# Reworking an antibody Fv against a cyanobacterial DUF5340 protein

The target was a DUF5340 domain-containing protein from Cyanophyceae: MSAQQNSSLPVPLPSTIHYEVPLRILEQKTMKAIPIRGSQQQLVHELMVTLRKAVAQQKRLEETFEQAGLPIEHHWSVETIAGEKPSPPQ

The starting Fv, numbered sequentially along each chain: VH: QVQLQQSGPEDVKPGASVKISCKASGYSVSSSDYEWNWVKQSPGKGLEWLAHIKYDGSAYYNPSLKSRATLTVDKSSSTVYLELRSLTSEDSSVYYCARSDQYSEILALDYWGQGTTVTVSS VL: DIVMTQTPSSLPVSLGDQASISCRSSQSVTDSDGDNYLEWYLQKPGQSPKLLIYKASNRFSGVPDRFSGSGSGTDFTLKISRVEAEDLGIYYCFQNYYLPKTFGAGTKLELK

Predicted complex (target, then binder):
């Protein structure tokens, strides 16, 4: 089956900012508000590790699309809104 | 190639402050992915990690600094600063800056400055 | 704070010897995916430290294959299969999992 029907459409992806904003909140606010020796500190730390890995994985993913010549487009929401890439009428 | 150039040696008196610079140069020096770390080495002792700052200005400080340190980033000059206040003779050390890429597979201190000697003497 | 205990503190060798340096952390520095946040640095006299090994077992670019790292959890080892003169200096392990990040006290690799 040929896939030539979609050759010029950019691949929709979230922005890495979607992972970085919660990471910054954890680092800048949450870690400062919790007890130094509390069990919550380790849970917050593990969550920060997970978010850093997600950013790293998305950067690698975007690299593979670039190497394959597939354009990408960063979407900020699941729903189509004015100011995003134009789409045909429903 | 990435190079980290630190400011020159400092001779200061107890109670004073010092501000050490670390200028990054070379390809990719302005990437926002980097963490900038400061490491202390006292005479006859090993290495102590002091603090890091990300390019967005967020920082973490080793509690051993007792709130006497401030890290800042000047994005326009690709320079990171470490300010140490209320110095004592125990602060006499070599201070290194070092870089890591927080989103890379390596995630380690891959480039180091040449070190800045701080001498605190009465 | 995570305490990193290096042994031995001094390791006298002859050139061509195999060398082995141990690093033990007071808590696990391995994440739920099995990544080890343990690094090895070499500081030669009069120089800044240089990265040798990251994530316990990966050689940094330009590091000879006579260096190998191993371990997980709390127990880590650096091995040098055939010591050369350029390998002399102080070796530090470093954990980068918990804040504050912490170094071991160092192991001096020196000629007998």
């Amino acid at each position: 089956m040929s896939a030539q029907q979609n050759s010029s459409l950019p691949v929709p992806l979230p922005s890495t900012i979607h992972y970085e904003v919660p990471l910054r909140i954890l680092e800048q606010k949450t870690m400062k508000a919790i007890p130094i020796r509390g069990s919550q500190q380790q849970l917050v730390h593990e969550l920060m590790v997970t978010l850093r890995k997600a950013v790293a994985q998305q950067k690698r993913l975007e690299e593979t699309f670039e190497q394959a010549g597939l354009p990408i487009e960063h979407h900020w929401s699941v729903e189509t809104i004015a100011g995003e890439k134009p789409s045909p009428p429903q | 190639q990435v190079q980290l150039q630190q400011s020159g040696p400092e001779d200061v008196k107890p109670g004073a402050s010092v501000k050490i610079s670390c200028k990054a140069s070379g390809y990719s020096v302005s990437s926002s992915d980097y963490e900038w770390n400061w490491v202390k080495q006292s005479p006859g002792k090993g290495l102590e990690w002091l603090a890091h700052i990300k390019y967005d200005g967020s920082a973490y400080y080793n509690p051993s600094l007792k709130s006497r340190a401030t890290l800042t980033v000047d994005k326009s000059s690709s320079t990171v600063y470490l300010e140490l206040r209320s110095l004592t003779s125990e602060d006499s050390s070599v201070y290194y800056c070092a870089r890591s890429d927080q989103y890379s597979e390596i995630l380690a201190l891959d480039y180091w400055g040449q070190g800045t000697t701080v001498t605190v003497s009465s | 704070d995570i305490v990193m205990t290096q042994t031995p503190s001094s390791l006298p060798v002859s050139l061509g010897d195999q060398a082995s340096i141990s690093c033990r952390s007071s808590q696990s520095v391995t994440d739920s995916d099995g990544d080890n946040y343990l690094e090895w640095y070499l500081q030669k006299p009069g120089q800044s430290p240089k990265l040798l090994i990251y994530k316990a077992s990966n050689r940094f670019s330009g590091v000879p294959d006579r260096f190998s790292g191993s371990g997980s959890g709390t127990d880590f080892t650096l091995k040098i299969s055939r010591v050369e003169a350029e390998d002399l200096g102080i070796y530090y392990c470093f954990q980068n999992y918990y804040l504050p990040k912490t170094f071991g006290a160092g192991t001096k690799l020196e000629l007998k």

All structures and binding outcomes here were computed, and none was measured.

## The charged patches

The first variant made light-chain Asp31Glu/Tyr97Phe. Asp31 formed a salt bridge with target Lys53, while Tyr97 met target His45 and Val49. It ranked about the same, so the starting design remained the template. Glu31 kept the bridge but sat near the like-charged target Glu46, and Phe97 lay against target His45, Glu46 and Val49.

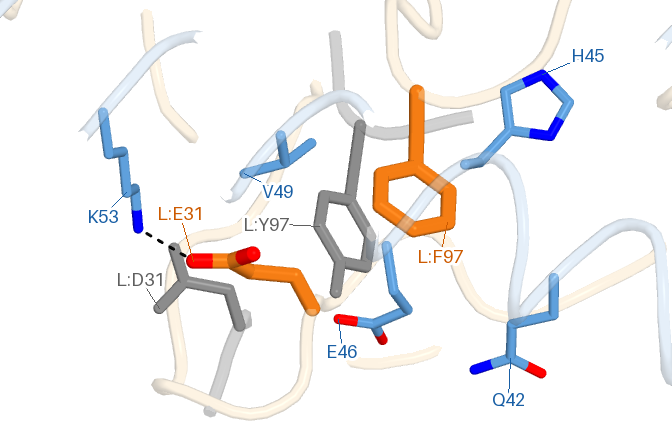
Light-chain Asp31Glu/Tyr97Phe near target His45, Glu46, Val49 and Lys53, with old side chains gray, new ones orange and target residues blue. Only one of the repeated predictions is pictured each time, with dashes for its possible hydrogen bonds; the text goes by what most predictions agree on, which may be fewer bonds.

Heavy-chain Asp33Lys and light-chain Asp33Glu altered aspartates that bridged to target Lys59 and Lys53, respectively. Predicted affinity was lower. No reliable pose emerged, but one lysine facing another was a plausible cause.

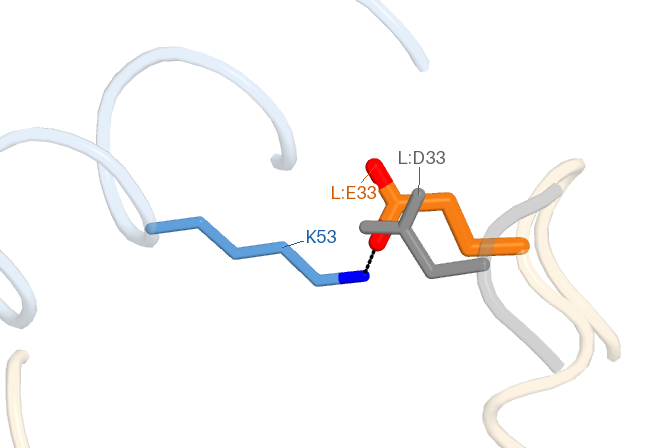
Light-chain Asp33Glu beside target Lys53.

Heavy-chain Asp56Tyr and light-chain Asp35Asn replaced the salt-bridge partners of target Arg24 and Lys53. This variant ranked far worse. Its placement was uncertain, though removing negative charge opposite both basic residues probably hurt.

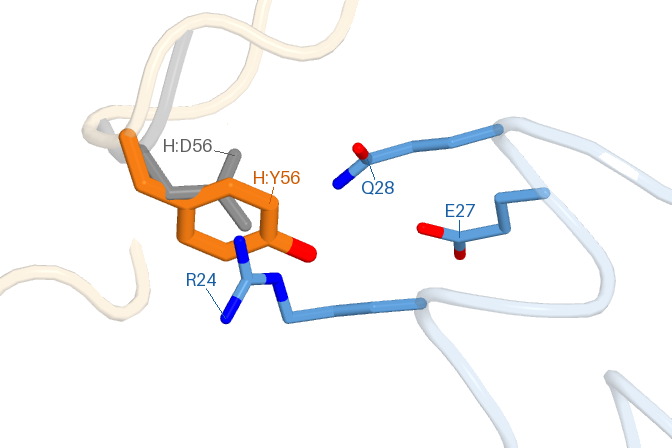
Heavy-chain Asp56Tyr, laid onto the template's pose, near target Arg24, Glu27 and Gln28.

## The tyrosines along the target helix

Light-chain Tyr37Lys/Tyr98Ile changed a ring that grazed target Val49 and Lys53, and another that rested on target Gln42 and His45. The result was expected to be a much weaker binder. Its contacts were unresolved; repulsion from target Lys53 or lost aromatic packing could have been responsible.

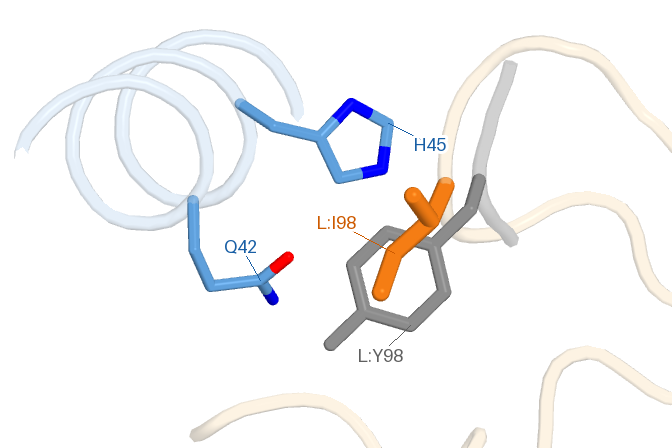
Light-chain Tyr98Ile beside target Gln42 and His45.

Next, heavy-chain Glu35Asp/Glu105Pro accompanied light-chain Tyr97Arg. The glutamates only brushed target Arg52 and Arg60, whereas Tyr97 covered target Val49 and made a backbone hydrogen bond to His45. Predicted affinity fell sharply, with no dependable pose. Arginine may have suited the valine poorly, or proline may have distorted its loop.

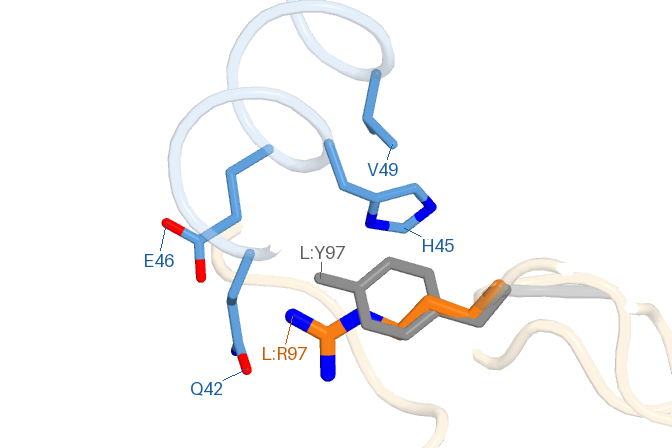
Light-chain Tyr97Arg, laid onto the template's pose, near target His45, Glu46 and Val49.

Heavy-chain Tyr103Val came with light-chain Asp31Ala. The tyrosine lay across target Arg52, Val55, Ala56 and Lys59, and the aspartate paired with target Lys53. The variant ranked far worse and could not be placed reliably. Valine was probably too small to cover that surface, although the alanine may have contributed.

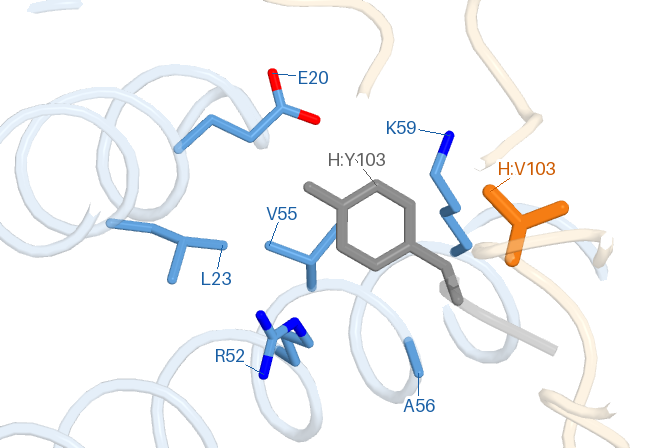
Heavy-chain Tyr103Val, laid onto the template's pose, near target Arg52, Val55, Ala56 and Lys59.

## Around target Lys53 and Lys59

Light-chain Asp31Gln/Asp35Glu changed residues that both bridged to target Lys53. Predicted affinity was essentially unchanged, and the template stayed. Glu35 preserved its bridge, while Gln31 hydrogen-bonded to target Thr50 and the Glu46 backbone. Charge at light-chain position 31 therefore seemed dispensable.

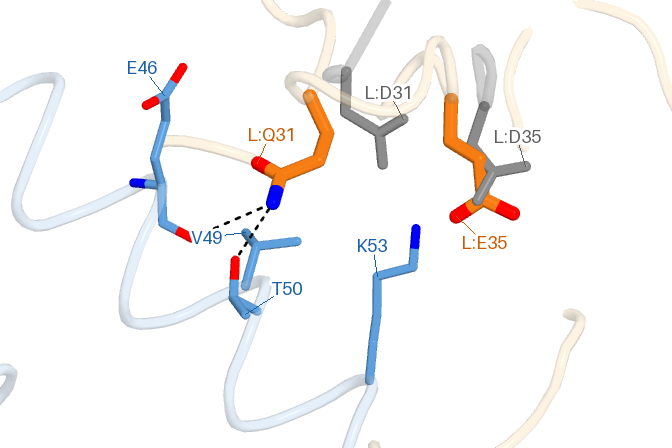
Light-chain Asp31Gln/Asp35Glu near target Glu46, Val49, Thr50 and Lys53.

Heavy-chain Asp33Asn and light-chain Asp35Ser neutralized partners of target Lys59 and Lys53. A much weaker binder was predicted. No trustworthy structure resulted, but the drop suggested that a polar group could not replace the charge at one or both positions.

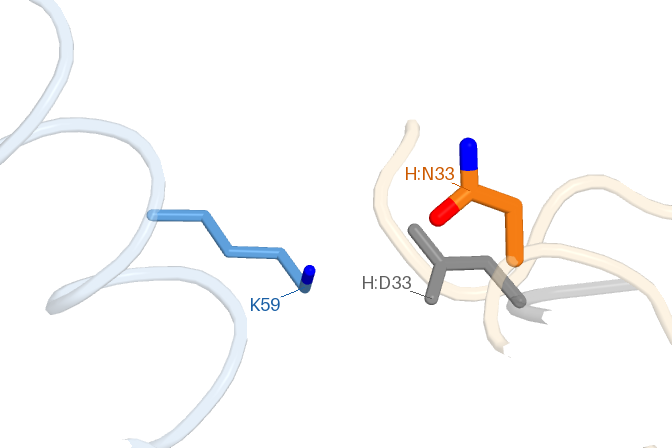
Heavy-chain Asp33Asn, laid onto the template's pose, beside target Lys59.

## Around target Arg24, Glu27 and Arg52

Heavy-chain Lys54Tyr was combined with light-chain Asn96His/Leu99Gln. Lys54 bridged to target Glu27 but lay close to the positive Arg52; neither light-chain residue had a consistent target contact. The variant ranked better and became the template.

Tyr54 packed against target Arg24 and Glu27 and hydrogen-bonded to both Glu27 and Arg52. A hydroxyl can donate and accept hydrogen bonds, which probably suited this mixed-charge patch. Light-chain Gln99 also bonded to target Glu27 and may have shared the credit, while His96 found no steady partner.

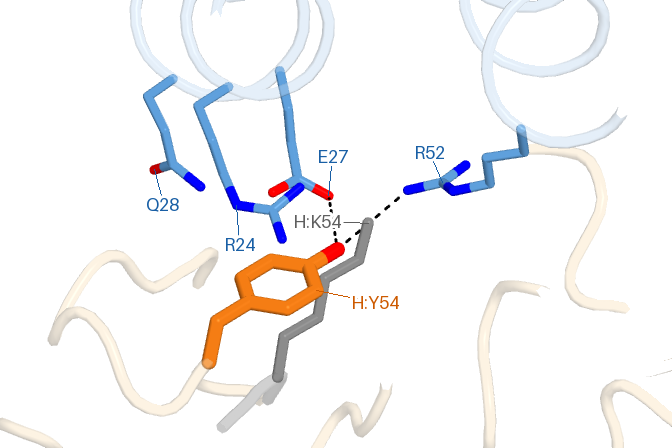
Heavy-chain Lys54Tyr among target Arg24, Glu27, Gln28 and Arg52.

Heavy-chain Glu35Arg and light-chain Phe60Ala followed. In the new template, Glu35 bridged to target Arg52 but sat near target Glu27, and Phe60 had no lasting target contact. Predicted affinity was higher, and both substitutions were kept. Arg35 now lay near the like-charged target Arg52, so its own contacts did not explain the gain. Elsewhere, light-chain Ser32 and Gln99 gained backbone hydrogen bonds to target Glu46 and His45, perhaps reflecting a small shift in fit.

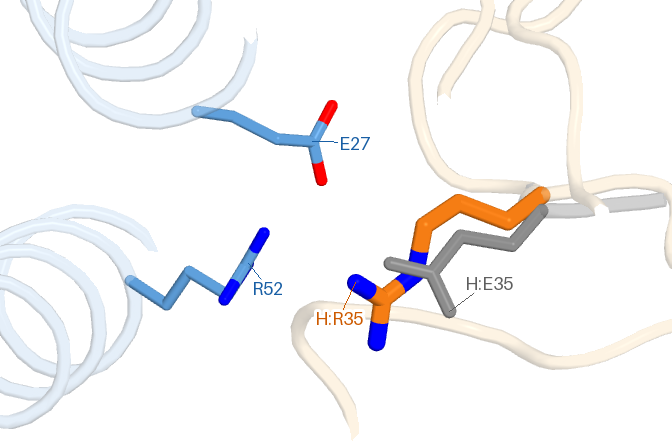
Heavy-chain Glu35Arg near target Glu27 and Arg52.

Heavy-chain Ser58Gln and light-chain Tyr37Ile replaced a serine hydrogen-bonded to target Arg24 and a ring resting on target Val49. The pair ranked far worse, leaving the pose unresolved. Glutamine may have been too long, or isoleucine a poor stand-in for the ring.

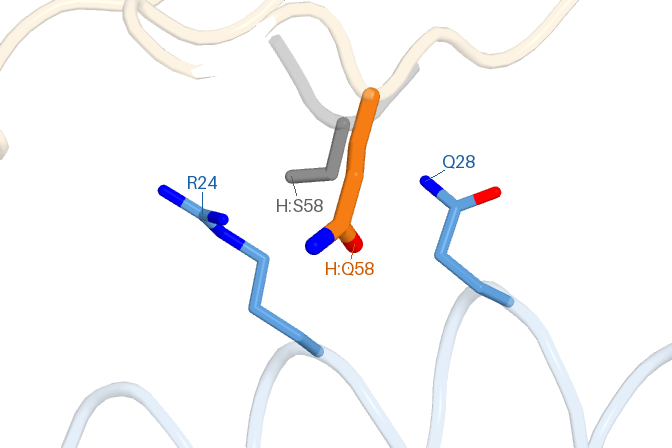
Heavy-chain Ser58Gln near target Arg24 and Gln28.

Heavy-chain Arg35Gln/Tyr103Gln removed the arginine near target Arg52 and a tyrosine that bonded to target Glu20 while covering Arg52, Val55 and Lys59. Predicted affinity was much lower. No reliable contacts were available, but together with the earlier valine, the result pointed toward a need for the ring at heavy-chain position 103.

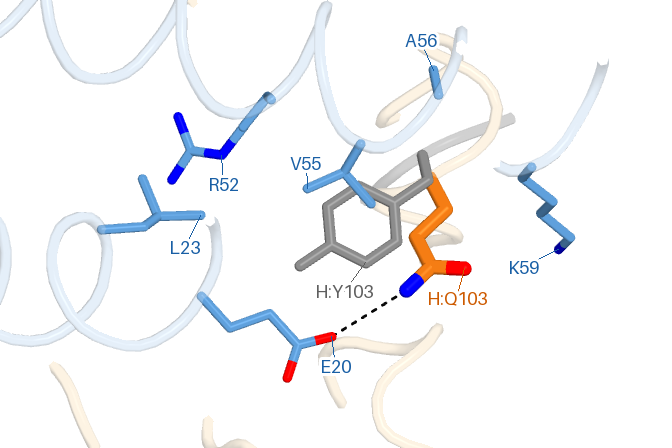
Heavy-chain Tyr103Gln near target Glu20, Arg52, Val55 and Lys59.

## Around target Glu46

Light-chain Ser32Asn/Tyr97Phe changed residues that both hydrogen-bonded to target Glu46, with Tyr97 also reaching target Gln42 and Val49. This variant was expected to be a stronger binder and became the template. Asn32 kept the serine's bonds and added packing against target Glu46, while Phe97 covered target His45, Glu46 and Val49. Tyr97Phe had appeared earlier in a neutral pair, hinting that Asn32 mattered, but both the template and the accompanying substitution differed.

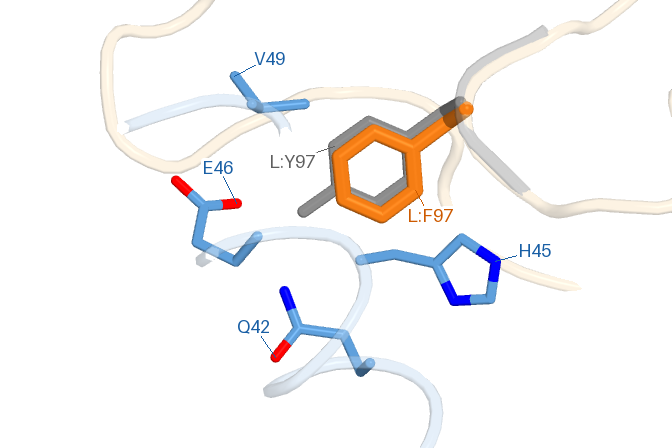
Light-chain Tyr97Phe near target Gln42, His45, Glu46 and Val49.

## The CDR-H2 aromatics

Heavy-chain Arg35Glu/Tyr54Phe restored the glutamate near target Arg52 and removed the hydroxyl from the tyrosine bonded to target Glu27 and Arg52. It ranked far worse. Phe54 retained only packing against target Arg24, Glu35 had no steady partner, and heavy-chain Asp56 and Ser58 lost their hold on target Arg24. The hydroxyl may have organized this patch, although the charge reversal could also have been costly.

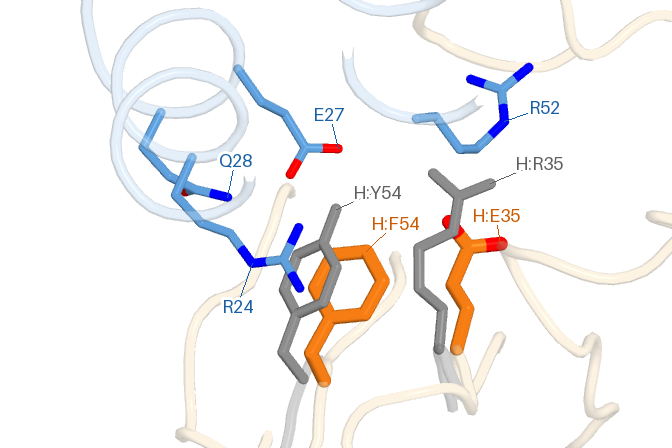
Heavy-chain Arg35Glu/Tyr54Phe among target Arg24, Glu27, Gln28 and Arg52.

Heavy-chain Tyr54Gly removed that same side chain entirely, while light-chain Asp33Glu lengthened a partner of target Lys53. Predicted affinity dropped steeply. Glu33 kept its bridge, but Gly54 made no stable contact, and heavy-chain His52 and Tyr60 let go of target Glu27. The missing tyrosine was the likelier cause.

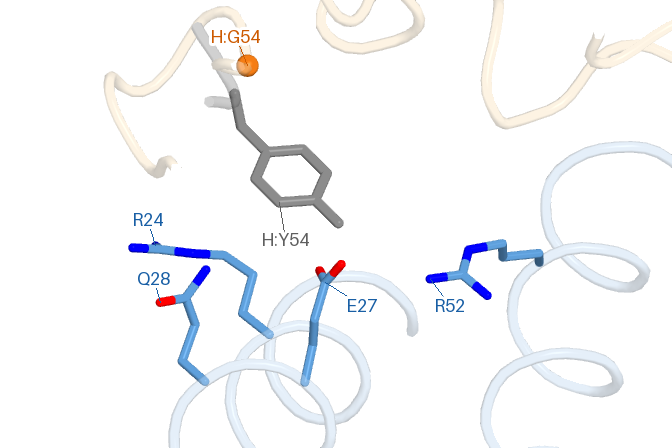
Heavy-chain Tyr54Gly among target Arg24, Glu27, Gln28 and Arg52.

Heavy-chain Tyr60Trp was paired with light-chain Asp35Gly. Tyr60 lay against target Glu27 and Met31, and Asp35 bridged to target Lys53. The variant was expected to bind far more weakly. Trp60 touched target Glu27 but no longer Met31, and Gly35 lost the bridge. Every variant lacking an acid at light-chain position 35 had fared badly, suggesting that this charge mattered, though it was never changed alone.

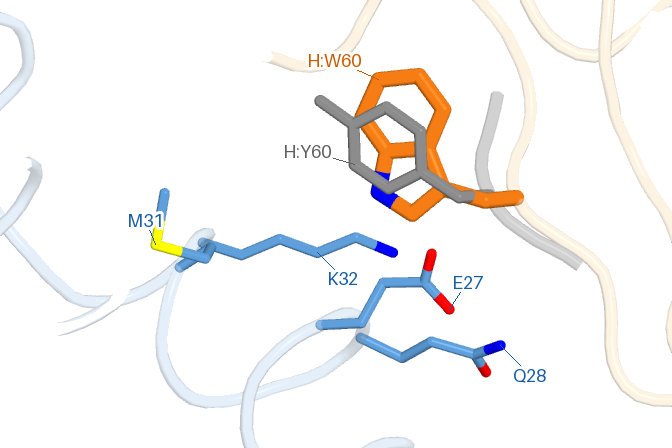
Heavy-chain Tyr60Trp near target Glu27, Gln28, Met31 and Lys32.

## The whole interface

The best design carried heavy-chain Glu35Arg/Lys54Tyr and light-chain Ser32Asn/Phe60Ala/Asn96His/Tyr97Phe/Leu99Gln. It ranked far better than the start, with a confidently predicted interface.

Its sequence: VH: QVQLQQSGPEDVKPGASVKISCKASGYSVSSSDYRWNWVKQSPGKGLEWLAHIYYDGSAYYNPSLKSRATLTVDKSSSTVYLELRSLTSEDSSVYYCARSDQYSEILALDYWGQGTTVTVSS VL: DIVMTQTPSSLPVSLGDQASISCRSSQSVTDNDGDNYLEWYLQKPGQSPKLLIYKASNRASGVPDRFSGSGSGTDFTLKISRVEAEDLGIYYCFQHFYQPKTFGAGTKLELK

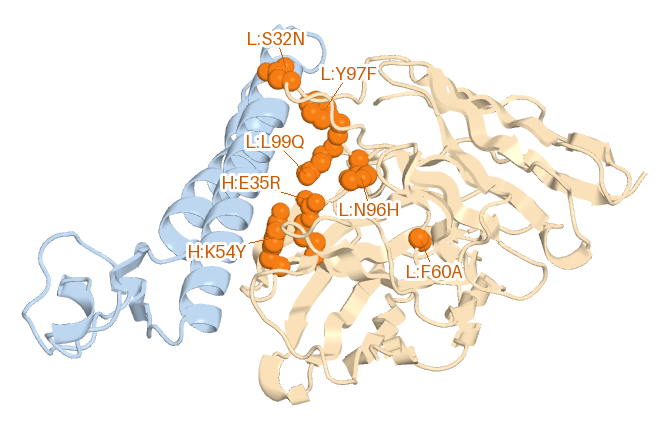
The final complex, with the target pale blue, the binder pale orange and side chains that differ from the start as orange spheres.

The predictions favored acids opposite the target's basic residues: heavy-chain Asp33 at Lys59, heavy-chain Asp56 at Arg24, and light-chain Asp33 plus either acid at position 35 for Lys53. Light-chain position 31 was more permissive, accepting glutamate or glutamine.

They also favored tyrosine at heavy-chain position 54, between target Glu27 and Arg52, and at 103, across target Val55 and its neighbors. On the light chain, the preferred pattern was aromatic rings at 37, 97 and 98, with amides at 32 and 99 bonding to target Glu46 and Glu27. Heavy-chain Arg35 accompanied better rankings for unclear reasons.

Because substitutions always came in groups, these assignments remained inferences. Taken together, the predictions argued against neutralizing or reversing the key acids, trading interface rings for nonaromatic side chains, and removing the hydroxyl of heavy-chain Tyr54.